# Designing a minibinder against a plasmid stabilization protein

The target is a plasmid stabilization protein.

Target sequence: MTYSFHPDAEVELNASVDYYQECKDGLGAEFAYEVQKTIQRILEYPTAWQKLDEEIRRCLTNRFPFGIIYYQRDNEIIILAVMQLHRKPNYWKERKI

Starting binder sequence: DAARERRRQLIQILNFFAQFLRIMFRMLRKALRRERSGGESSEESISSILSQISRMLSMMLSMLEQALEEAEEQ

Predicted complex (target, then binder):
Amino acid sequence: MTYSFHPDAEVELNASVDYYQECKDGLGAEFAYEVQKTIQRILEYPTAWQKLDEEIRRCLTNRFPFGIIYYQRDNEIIILAVMQLHRKPNYWKERKI
Amino acid sequence: DAARERRRQLIQILNFFAQFLRIMFRMLRKALRRERSGGESSEESISSILSQISRMLSMMLSMLEQALEEAEEQ
């Protein structure tokens, strides 16, 4: 099983890492590690996580108020968003093709 | 053809972790540059980043070992 980031999701990941690093030294790295673990859970169990619609799911991070929005195409997981949970829902919908 | 599929699987595991390790090394470089002006903060940041890198490497190695064992067992 492979995966890829939508460009906007990659921007969100990097921006959030930088935000947490500015909040406290080392916290950005902790956030990046947590996102990596969350994606690993998705790759191991792609259908285990909450459905948001017919094709799109969300896997929550354990320590941060974030959800990883994704869908599966063939044998590839596409990461649509690294979403702060208090943002407007569905802002990522236009990213899906 | 089992050997080609195993190689493909190993490469996918390596690419997965490489993306996040690049982020970690970027954070480490930033922390090292800031050390000259911040001292104590930089030490805690460097230690945390190194800990996260170590945890990622351990996880990567575990996944690689498991993939190799599965391929050898049929």

All structures here are predicted, and the binding outcomes are computed from their interfaces rather than measured.

## 1. M59H

In the M59H variant, the predicted interaction with the target is preserved. On binder helix 2, M59 lies against target Y33, K37 and Q40. Histidine replaces that packing with a hydrogen bond to Q40, and the gain may roughly offset the loss. The starting design remains the parent sequence, the one on which the next variant is built.

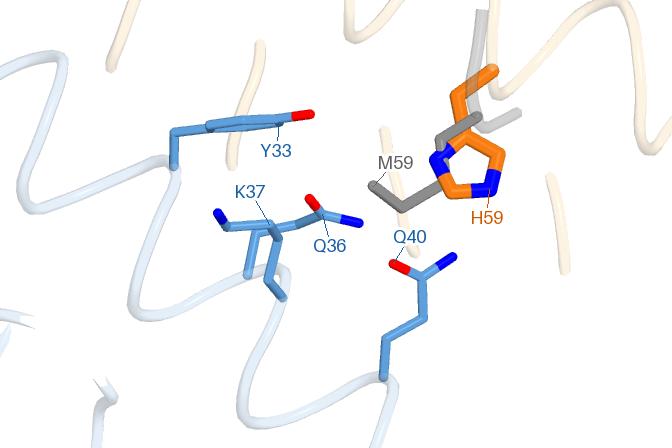
M59H beside target Y33, K37 and Q40, with the old side chain in gray, the new one in orange and target residues in blue. Throughout, dashed lines are the polar contacts of just the one model drawn; the text counts only contacts that most of the models share.

## 2. M27S

With M27S introduced, the predicted affinity of the binder falls sharply. M27, on helix 1, rests against target V17 and Q21, whereas the serine variant cannot be placed reliably on the target. Serine is probably too short and polar to cover this patch. The parent sequence keeps methionine.

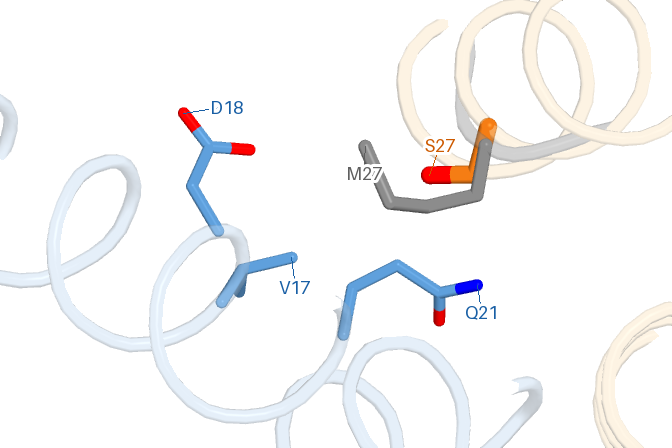
M27S near target V17, D18 and Q21, with the variant superimposed on the parent's pose.

## 3. I23F

As far as binding the target goes, I23F is predicted to be strongly detrimental. I23, on helix 1, meets the aliphatic side chains of target L13 and V17. With phenylalanine, the binding mode becomes uncertain. Both residues are hydrophobic, so the likely problem is the size and shape of the ring. The mutation is dropped.

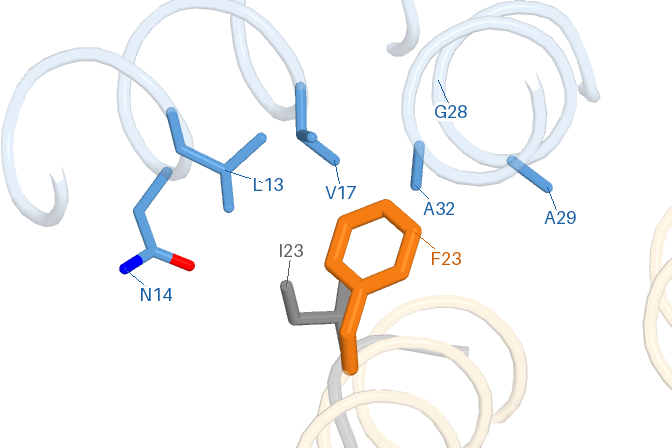
I23F overlaid on the parent's pose, near target L13, N14, V17 and A32.

## 4. Q12N

In the Q12N variant, the modelled interaction is weakened. Q12, on helix 1, touches target T2, while the variant yields no dependable complex. Asparagine keeps the amide but is one methylene shorter, so lost reach is a possible cause, though there are no new contacts to confirm it. Q12 stays.

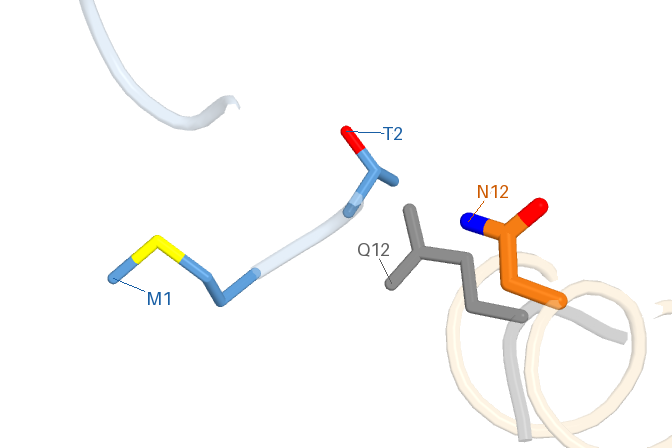
Q12N near target M1 and T2, with the variant placed in the parent's pose.

## 5. M27L

With M27L introduced, the computed affinity rises. Leucine retains methionine's contacts with target V17 and Q21 and also reaches A29. Elsewhere, binder S48 settles against target G26, while binder K30 and R34 lose their salt bridges to target D18 and D25, and binder S45 loses its hydrogen bond to the G26 backbone.

Taken with M27S, this suggests that the site rewards a substantial hydrophobic side chain, enough here to outweigh the polar losses. M27L joins the parent sequence.

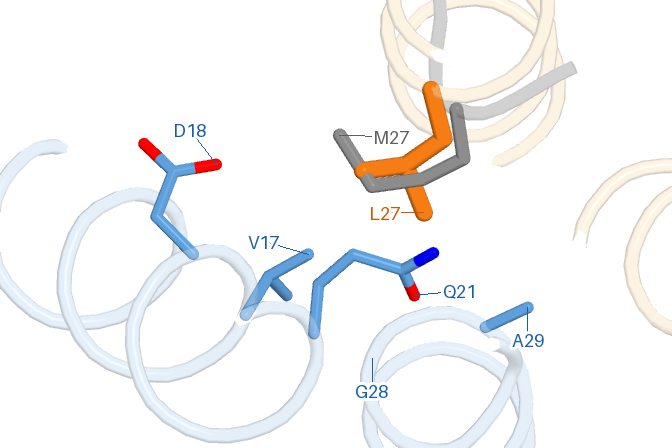
M27L among target V17, Q21, G28 and A29.

## 6. R55W

For target binding, R55W is predicted to be detrimental. R55, on helix 2, leans on target Y33, and with tryptophan the binder has no well-defined placement. An aromatic neighbor does not guarantee good stacking: the rigid indole may be unable to fit where flexible arginine does. Arginine is retained.

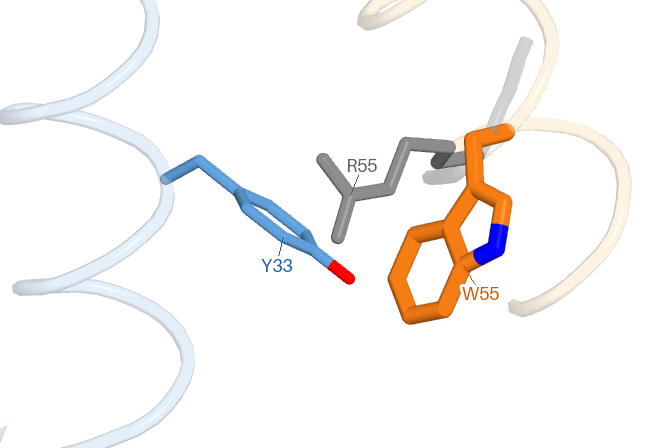
R55W beside target Y33.

## 7. I23V and R34Y

In the variant with I23V and R34Y, both on helix 1, the predicted interaction is preserved. Valine keeps contact with target V17 but no longer reaches L13. R34 only grazes target D25, and tyrosine finds no lasting partner.

Binder F20 gains contact with target F5, while binder S48 loses its packing against target G26. These shifts may balance, but the two mutations cannot be judged separately. Neither is carried forward.

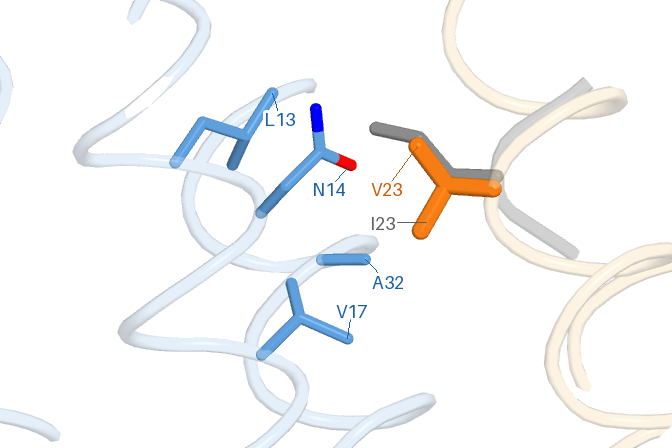
I23V near target L13, N14, V17 and A32.

## 8. R26H

With R26H introduced, the expected affinity falls. From helix 1, R26 forms a hydrogen bond with target N14 and a salt bridge with target D18. Histidine, shorter and mostly uncharged at neutral pH, merely brushes D18. Losing those polar interactions probably explains the decline, and R26 stays.

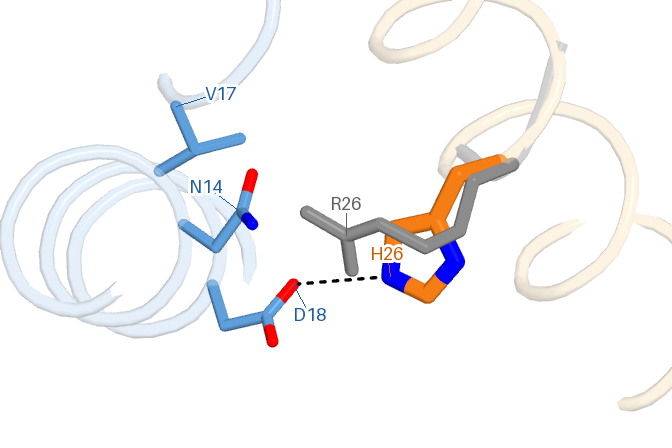
R26H facing target N14, V17 and D18.

## 9. M24V

As far as modelled binding goes, M24V is detrimental. M24, on helix 1, spans target A29, A32 and Y33, whereas valine makes no consistent contact. Its neighbors shift too: despite some gains, binder F16 loses target L43 and binder F20 loses target V35 and I39. Valine appears too short for this site, which may unsettle the surrounding packing. Methionine is kept.

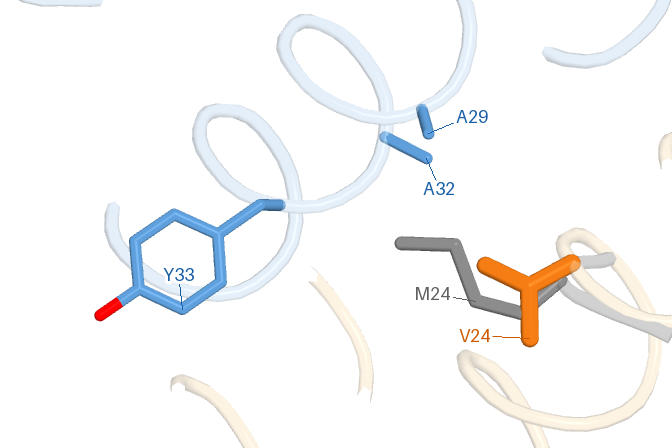
M24V opposite target A29, A32 and Y33.

## 10. S48L

In the S48L variant, the computed interaction is essentially unchanged. S48, on helix 2, touches target G26 and hydrogen bonds to its backbone. Leucine keeps the packing but has no hydroxyl for that bond, while binder K30 regains its salt bridge to target D18. The larger side chain finds no additional partner, which may be why it brings no benefit. It is not adopted.

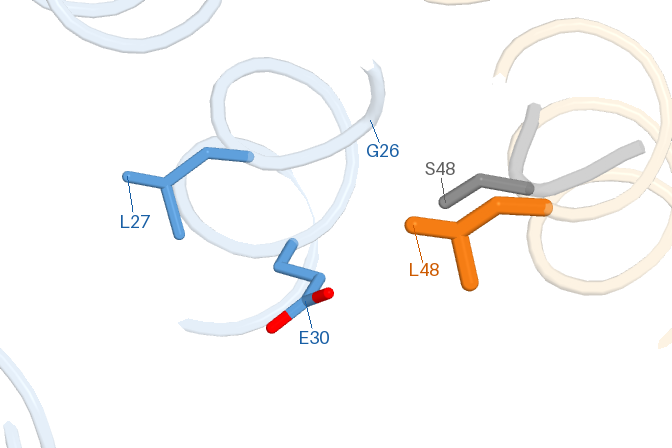
S48L near target G26, L27 and E30.

## 11. F20D and L27I

With F20D and L27I introduced on helix 1, the predicted affinity falls steeply. In the parent sequence, F20 nestles among target L13, A32, V35, Q36 and I39, and L27 covers target V17, Q21 and A29. The variant has no trustworthy bound arrangement.

Burying a carboxylate in a largely nonpolar pocket is costly, making F20D the likelier cause, but the altered branching of isoleucine could also contribute. Both mutations are discarded.

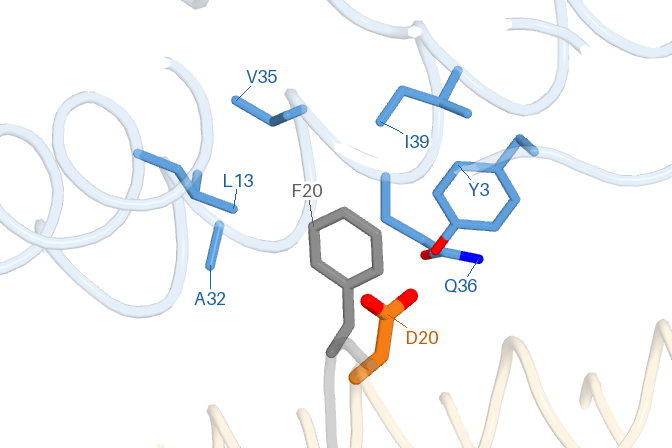
F20D superimposed on the parent's pose, among target L13, A32, V35, Q36 and I39.

## 12. Q19Y

For binding the target, Q19Y is predicted to be strongly beneficial. Q19, on helix 1, contacts target F5. Tyrosine keeps that contact, extends over target E10 and L13, and hydrogen bonds to E10. Its ring and hydroxyl seem well matched to a site where nonpolar surface adjoins an acidic residue.

Binder K30 also gains a salt bridge to target E22, while packing loosens at binder S48 and M59. Q19Y enters the parent sequence.

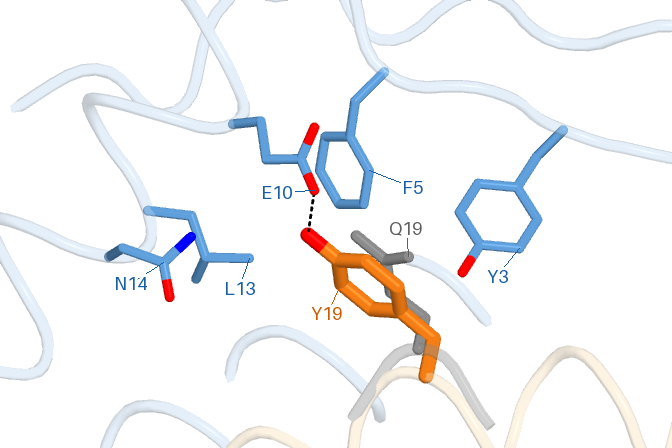
Q19Y beside target F5, E10 and L13.

## 13. F16L and S45A

In the variant with F16L and S45A, the modelled interaction is strengthened. On helix 1, L16 touches target Y3, Q36, I39 and Q40, as phenylalanine does. On helix 2, A45 stays against target D25 but gives up serine's hydrogen bond to target Q21.

The gains lie elsewhere: binder Q9 hydrogen bonds to the backbone of target L43, and binder I13 meets target Q40 and E44. The smaller leucine may let helix 1 sit closer, although neither mutation is tested alone. Both are carried forward.

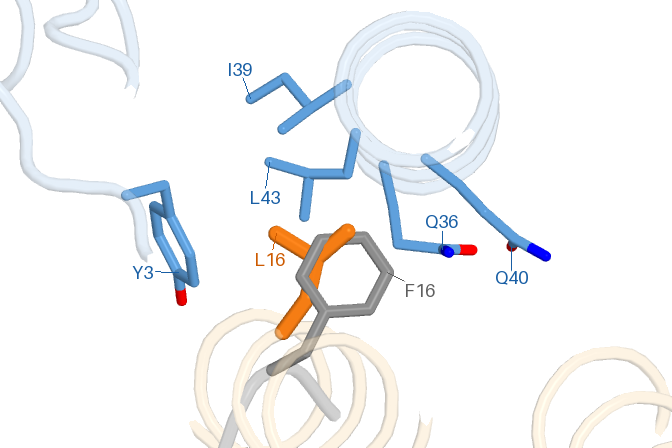
F16L among target Y3, Q36, I39, Q40 and L43.

## 14. M59D

With M59D introduced, the predicted affinity rises. In this parent sequence, methionine offers at most packing against target Y33. Aspartate contacts that ring, hydrogen bonds to Y33 and forms a salt bridge with target K37. Binder I13 also gains contact with target L43.

Histidine brings no gain here in the starting design, which suggests that negative charge matters more than polarity alone, though the backgrounds differ. M59D joins the parent sequence.

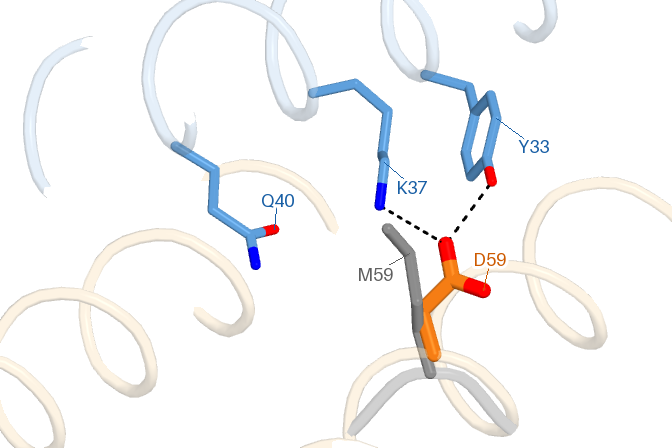
M59D beside target Y33, K37 and Q40.

## 15. Q52M

As far as computed binding goes, Q52M is neutral. Q52, on helix 2, lies against target A29 and E30, and methionine keeps both while adding Y33. The contacts do not explain why this extra packing brings no benefit. The parent sequence retains glutamine.

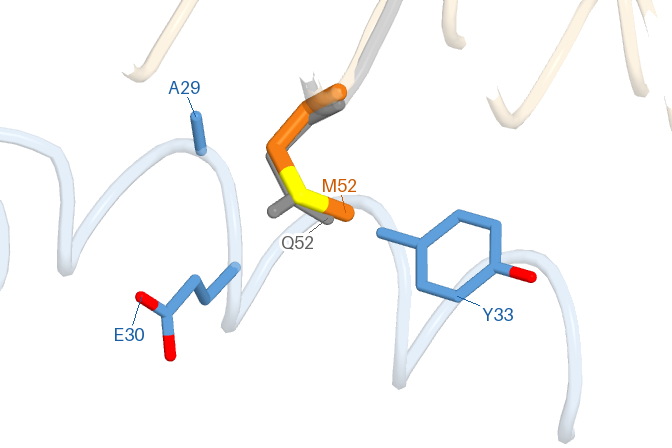
Q52M near target A29, E30 and Y33.

## 16. Q12E and R55K

In the variant with Q12E and R55K, the expected interaction is preserved. Binder E12 keeps glutamine's contact with target T2 and adds Y3, while binder K55 rests on target Y33 as arginine does. Unlike Q12N and R55W, these mutations roughly conserve side-chain length and flexibility, which may be why the pair is tolerated. Neither is adopted.

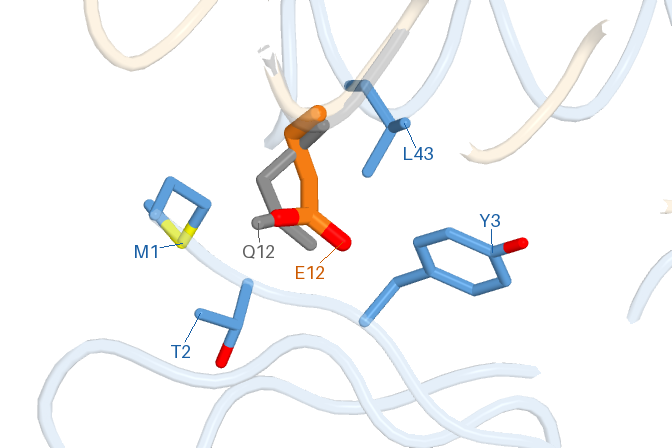
Q12E near target M1, T2, Y3 and L43.

## 17. N15R

With N15R introduced, the modelled affinity holds steady. N15, on helix 1, scarcely reaches target Y3, whereas arginine lies against it and hydrogen bonds to its backbone. Binder Q9 and Q12 gain hydrogen bonds to the backbones of target E44 and Y3, respectively, while binder D59 loses its packing against target Y33.

Polar contacts near the edge of an interface compete with water, which may limit their value here. N15 stays.

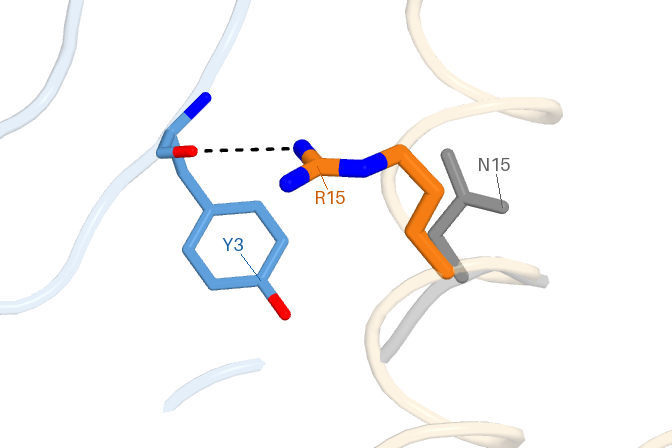
N15R beside target Y3.

## 18. I23F

For target binding in the current parent sequence, I23F is predicted to be detrimental. This time the variant can be placed: phenylalanine keeps isoleucine's contacts with target L13 and V17 and adds N14. However, binder Y19 loses its packing against target E10, and binder M56 loses target Q36. The two I23F results together suggest that the ring is too bulky and disturbs the wider fit. Isoleucine is retained.

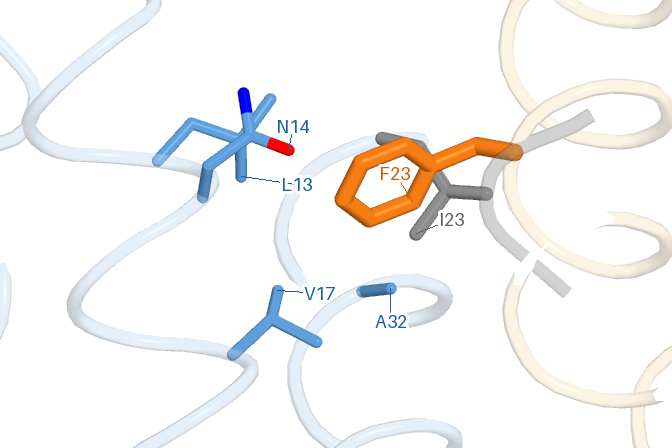
I23F among target L13, N14, V17 and A32.

## The final design

The best design overall is variant 14, which carries F16L, Q19Y, M27L, S45A and M59D. It is predicted to bind far better than the starting design, and its interface is modelled with confidence.

Final binder sequence: DAARERRRQLIQILNLFAYFLRIMFRLLRKALRRERSGGESSEEAISSILSQISRMLSDMLSMLEQALEEAEEQ

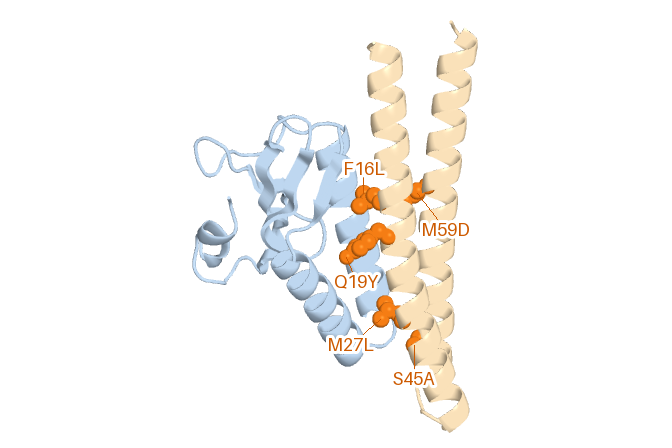
The whole final complex, with the target in pale blue, the binder in pale orange and side chains that differ from the start as orange spheres.

## What this target wants from a binder

The predictions favor a hydrophobic stripe along binder helix 1, with each side chain sized to its site. F20 occupies the pocket around target L13, V35 and I39, flanked by binder L16 and a modest aliphatic residue at position 23. Position 24 favors the reach of methionine over valine, and position 27 favors leucine over methionine.

Around this stripe, they favor polar groups with specific partners: tyrosine at binder position 19 to cover target F5 and L13 and bond to E10, arginine at 26 for target N14 and D18, and aspartate at 59, on helix 2, for target Y33 and K37. Binder positions 12 and 55 appear to suit long, flexible side chains, while the mutations tried at 15, 48 and 52 make little predicted difference.

The predictions argue against shortening the side chains at binder positions 12, 24 and 26, placing serine at 27, and introducing bulky aromatic rings at 23 or 55. A charge at position 20 is probably also best avoided, although that evidence comes from a double mutation.